The target is a DUF5133 domain-containing protein from Streptomyces.

Target sequence: MLLPDKSVLAALLRRYRVWEQVVLADPHDPAALRRLEDLAYTLCVLMGRRTVHEAIIEAERYLATDRTVPRTADRRNRQGRS

Its binding site is mostly helical, with a hydrophobic patch bordered by charged side chains, the N-terminal segment and a short loop. A 67-residue minibinder meets it mainly through its own second and third helices.

Starting binder: SIYNMVVRAFRKLLHLSPDEFFEKIFEAAMEIAQGIRSEEELDQLVDGIGELHREHLAIVAAREANQ

Nothing here was measured: all structures and outcomes are computed predictions. Each mutant alters the best binder so far, called the parent, and is compared with it.

We begin with Met30→Gln in binder helix 2, where methionine rests against target Leu2, Leu3, Pro4 and Leu46. Relative to the parent, the substitution is predicted to favor complex formation. Glutamine still touches Leu2 and hydrogen-bonds to the backbone of target Leu2 and Leu46. Its amide probably satisfies backbone groups that methionine could only cover. Gln30 is carried forward.

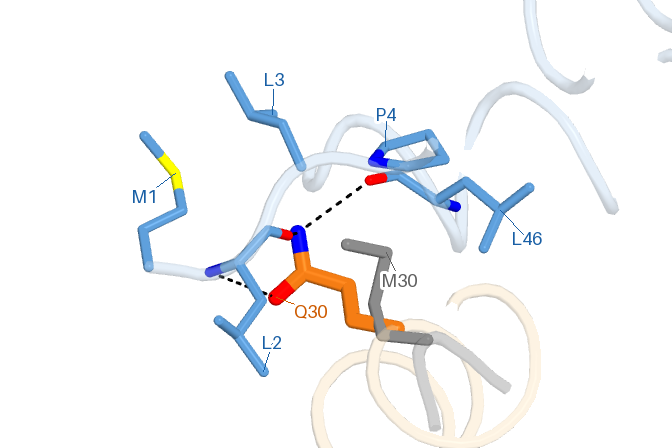
Met30→Gln is shown with the old side chain in gray, the new one in orange, and target residues including Leu2 and Leu46 in blue. Dashes in these pictures mark polar contacts in a single prediction; the text follows the consensus of the predictions, so the two can differ.

Leu42→Asn and Gly50→Tyr come together in helix 3. The leucine lies against target Ala11, Leu12 and Arg15, while the glycine grazes target Asp38. Upon these substitutions, the complex is predicted to form far less readily. No reliable bound arrangement emerges. Lost hydrophobic packing or crowding by tyrosine could be responsible, and this mutant cannot separate them.

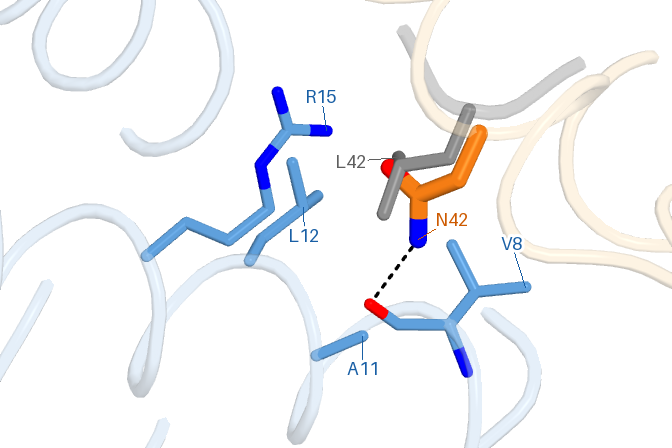
Leu42→Asn is shown with target Val8, Ala11, Leu12 and Arg15.

Asp47→Asn neutralizes a helix 3 residue that forms a salt bridge with target Arg35 but sits near the like charge of target Asp38. Predicted binding is about the same, so the parent stays. Asparagine makes no lasting contact, and losing an attraction and a repulsion together may roughly cancel out.

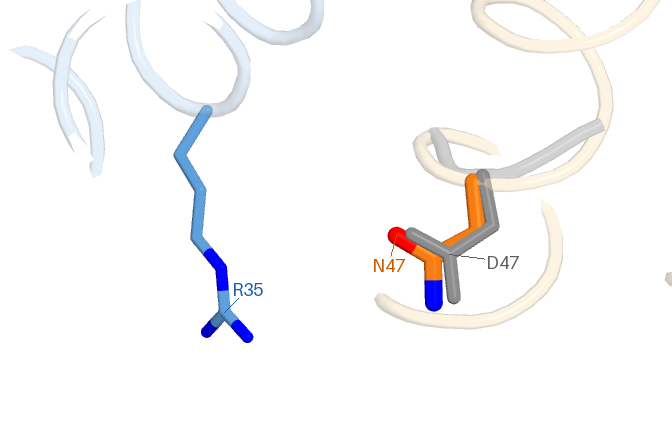
Asp47→Asn is shown with target Arg35.

Ile25→Ala trims a helix 2 side chain that touches target Val45. Relative to the parent, it makes the modelled interaction stronger. Alanine touches the same valine, so the contacts do not explain the gain, though a smaller residue may let the helix settle more comfortably. Ala25 joins the parent.

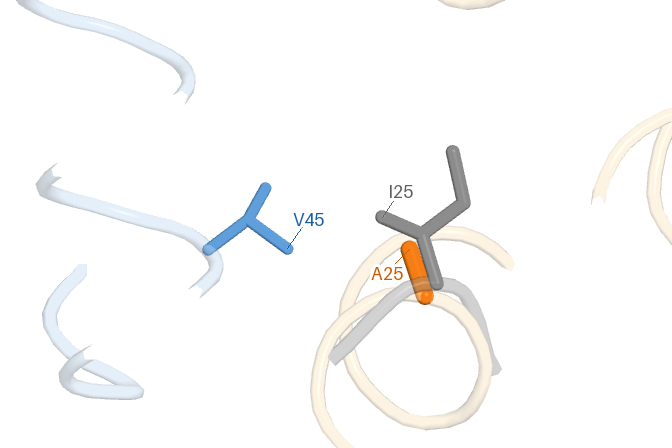
Ile25→Ala appears beside target Val45.

Asp43→Glu lengthens a helix 3 acid paired with target Arg15 and Arg35. Introducing it is expected to leave binding essentially intact. Glutamate keeps those salt bridges and leans on Arg15, while binder Leu42 loses its contact with that arginine. This looks like an even trade, and Asp43 stays.

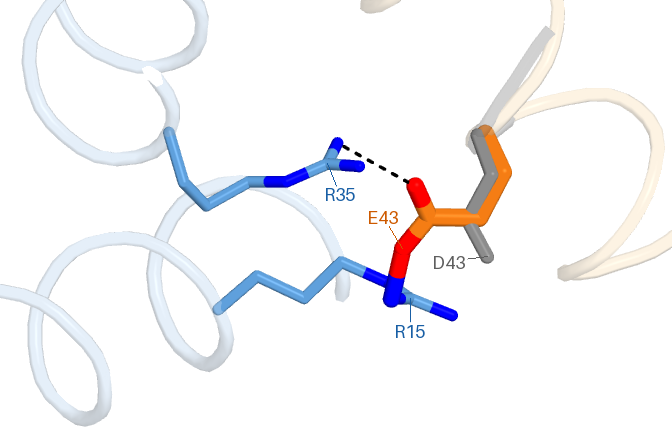
Asp43→Glu appears with target Arg15 and Arg35.

Ile36→Leu changes the loop between binder helices 2 and 3, where isoleucine touches target Val8. In the prediction, complex formation seems unaffected. Leucine reaches the same valine, suggesting that either branching pattern serves. The parent is unchanged.

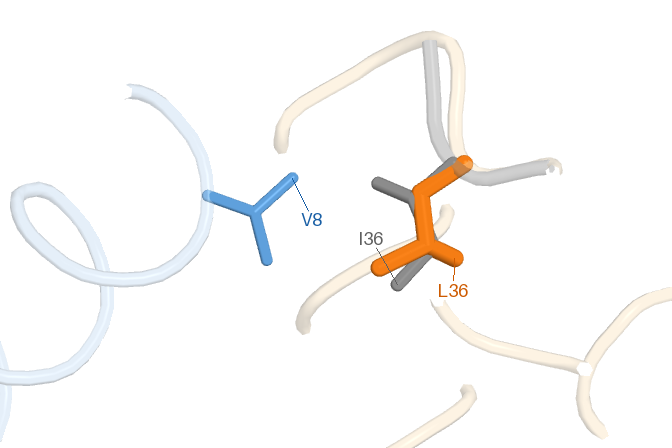
Ile36→Leu is drawn beside target Val8.

The next mutant combines Phe26→Ile in helix 2 with Val46→Phe in helix 3. The original phenylalanine contacts target Leu46, Met47 and Gly48, and the valine contacts target Asp38, Leu39 and Thr42. The complex is predicted to form about as readily, and neither substitution is kept. Ile26 now meets target Val45 and Gly48, while Phe46 meets target Arg15, Arg35, Leu39 and Thr42. Binder Ala29 and Gln30 gain packing, but binder Phe22 and Glu39 lose some, and Asp43 gives up its salt bridge to target Arg35. Gains and losses may offset each other.

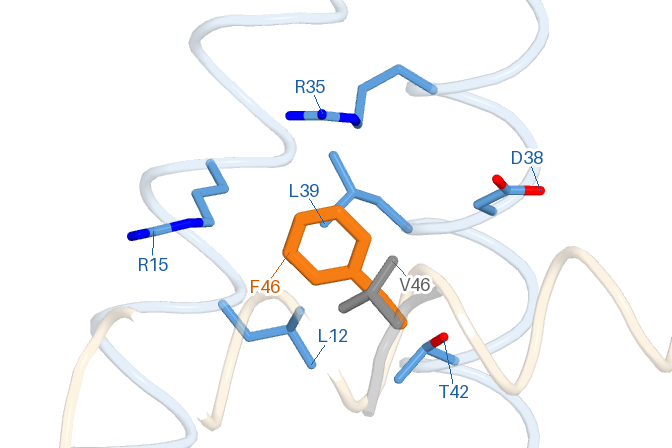
Val46→Phe is shown among target residues including Arg15, Arg35, Leu39 and Thr42.

Phe22→Ile removes a helix 2 ring that spans target Tyr41, Cys44, Val45 and the loop from Gly48 to Arg50. Binding is predicted to be weaker, so Phe22 stays. Isoleucine only brushes target Tyr41, Val45 and Arg49, although binder Phe26 picks up target Met1. The shorter, β-branched side chain probably cannot reach across this surface.

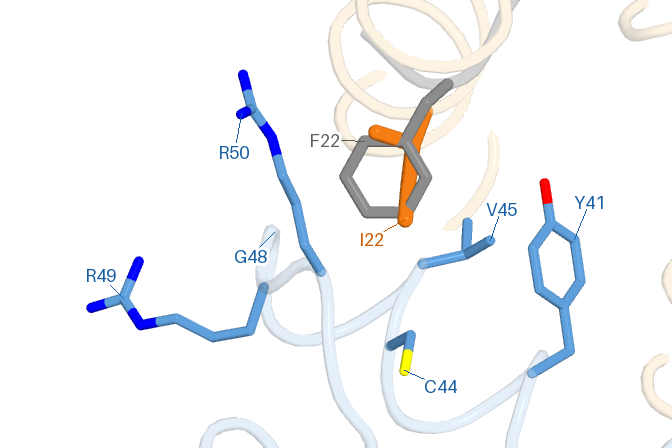
Phe22→Ile is shown with target Tyr41, Cys44, Val45 and Gly48 through Arg50.

Leu42→Phe enlarges the helix 3 residue lying on target Ala11, Leu12 and Arg15. Relative to the parent, it makes the computed interaction weaker, and it is dropped. The ring has the same neighbors, but binder Glu39 no longer packs against Arg15. The extra bulk may disturb a spot that leucine already fills well.

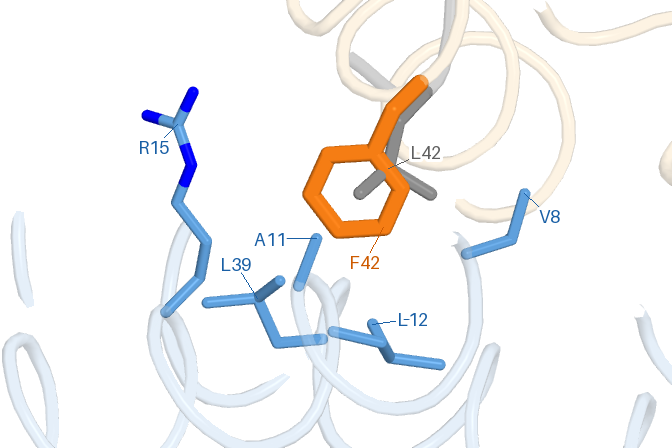
Leu42→Phe appears with target Val8, Ala11, Leu12, Arg15 and Leu39.

Asp19→Glu extends a helix 2 residue that forms a salt bridge with target Arg50. Introducing it is predicted to leave binding much as it was. Glutamate makes only glancing contact with the arginine, which suggests that this bridge contributes little. Asp19 remains.

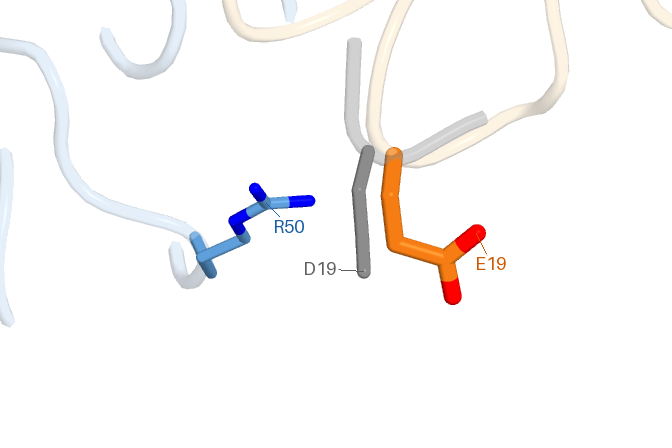
Asp19→Glu is drawn with target Arg50.

Gln34→Leu replaces a helix 2 amide that touches target Leu2 and hydrogen-bonds to the backbone of target Leu3. Modelled complex formation seems unaffected, and the parent stands. Leucine keeps the Leu2 contact without the hydrogen bond, so hydrophobic burial may make up the difference.

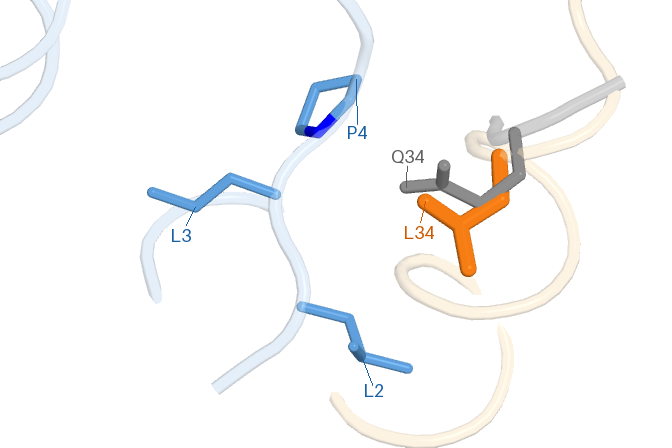
Gln34→Leu is shown with target Leu2, Leu3 and Pro4.

Arg54→Met removes a helix 3 charge that lies against target Arg34 and pairs with target Asp38. Upon this substitution, the complex is expected to form about as readily, so it is not adopted. Methionine merely skims target Arg34 and Glu37. Relief from neighboring positive charges may balance the lost salt bridge.

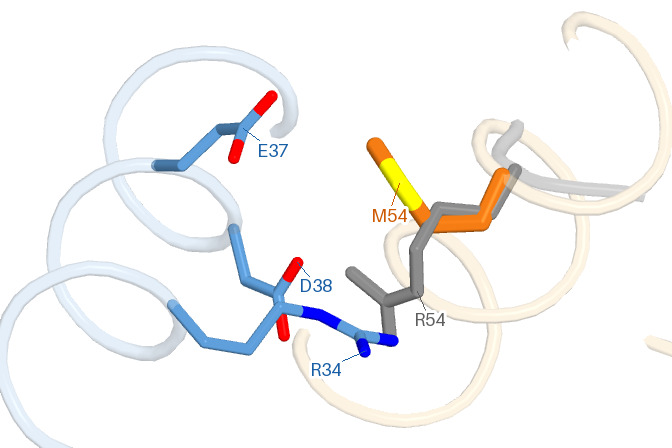
Arg54→Met appears with target Arg34, Glu37 and Asp38.

Phe26→Val and Arg54→His alter both helices at once. In the parent, the phenylalanine covers target Leu46, Met47 and Gly48, and the arginine engages target Arg34 and Asp38. Adding the pair is predicted to make binding tighter. Val26 sits on target Val45 and Gly48, while His54 keeps the Arg34 contact and hydrogen-bonds to target Glu37. Binder Ala29 and Ile49 also gain contact with target Val45, and binder Gln30 packs against target Leu46. A closer fit, the new hydrogen bond or both could explain the gain, but neither substitution is tested alone. Both are carried forward.

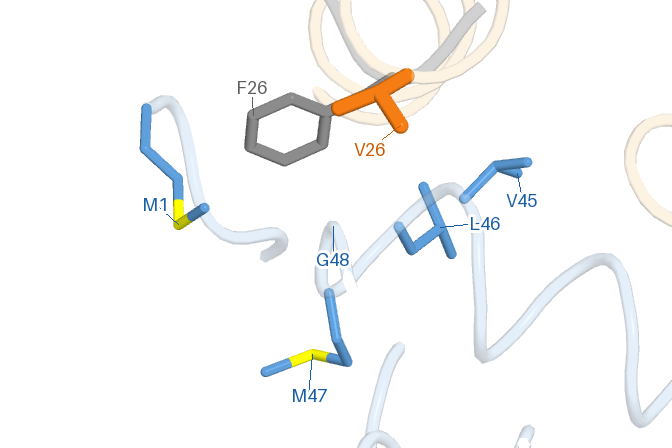
Phe26→Val is shown with target Met1 and Val45 through Gly48.

Phe22→Met revisits the ring spanning target Tyr41, Cys44, Val45 and Gly48 through Arg50. Relative to the new parent, the predicted interaction is neither clearly stronger nor weaker, and Phe22 stays. Methionine holds the helical residues but releases the loop, and binder Glu23 loses its salt bridge to target Arg50. Set beside the isoleucine mutant, this suggests that reaching the target helix matters most here.

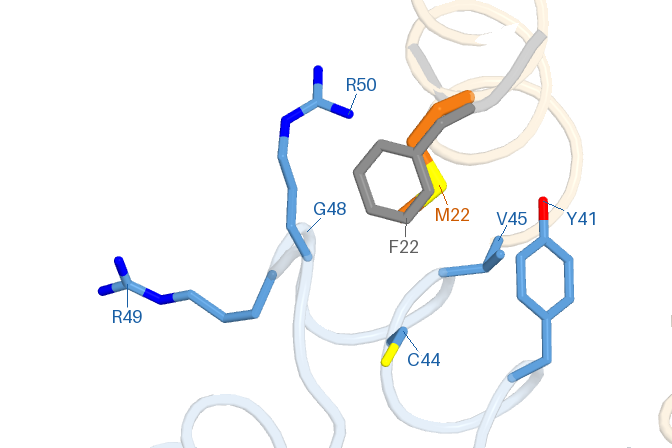
Phe22→Met is drawn with target Tyr41, Cys44, Val45 and Gly48 through Arg50.

Glu23→Trp replaces that helix 2 partner of target Arg50. Introducing it is expected to leave binding intact, and the parent is retained. Tryptophan lies against target Gly48 and Arg50, while binder Phe22 loses touch with Gly48. The new packing may simply stand in for what is lost.

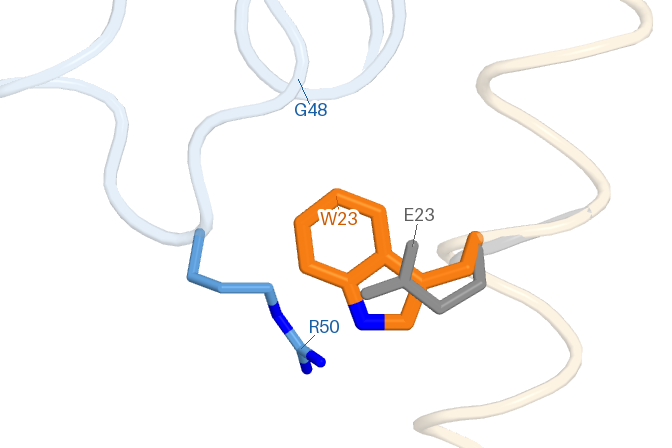
Glu23→Trp appears beside target Gly48 and Arg50.

Glu23→Gln is paired with Ile49→Gln in helix 3. The glutamate bridges to target Arg50, and the isoleucine nestles against target Tyr41, Thr42 and Val45. Relative to the parent, the pair is predicted to disfavor complex formation, and it is dropped. Gln23 has no persistent contact and Gln49 retains only target Tyr41, although binder Leu45 gains target Thr42. Since other mutants tolerate losing the Glu23 bridge, the polar residue at position 49 is the likelier cause, though it is not isolated.

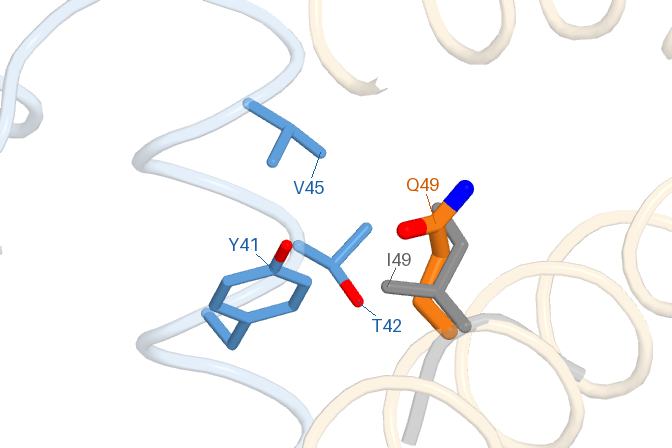
Ile49→Gln is shown with target Tyr41, Thr42 and Val45.

The best design overall carries Ile25→Ala, Phe26→Val, Met30→Gln and Arg54→His. It ranks far above the start, with a confidently predicted interface.

Final binder: SIYNMVVRAFRKLLHLSPDEFFEKAVEAAQEIAQGIRSEEELDQLVDGIGELHHEHLAIVAAREANQ

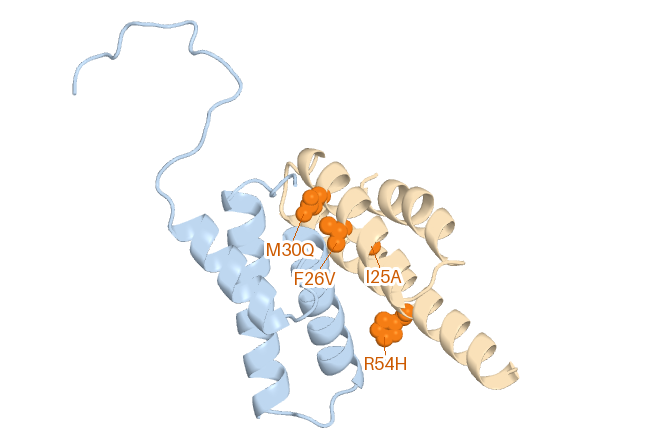
The whole final complex shows the target in pale blue and the binder in pale orange, with side chains that differ from the start as orange spheres.

Against this target, the predictions favor a hydrophobic center built from side chains of suitable size. Binder position 22 needs the reach of phenylalanine or methionine to cover target Tyr41, Cys44 and Val45. Leucine suits binder position 42, against target Ala11 and Leu12, and position 49 probably needs a nonpolar residue such as isoleucine. Facing target Val45, alanine is preferred to isoleucine at binder position 25.

Around that center, the predictions favor glutamine at binder position 30, where it hydrogen-bonds to the target backbone, and Val26 together with His54. Binder positions 19, 23, 34, 36, 43 and 47 tolerate the single substitutions tried, and individual salt bridges seem to matter little. The changes to avoid are a shorter, branched residue at 22, an aromatic ring at 42 and, less certainly because they come from paired substitutions, polar residues at 42 or 49 and bulk at 50.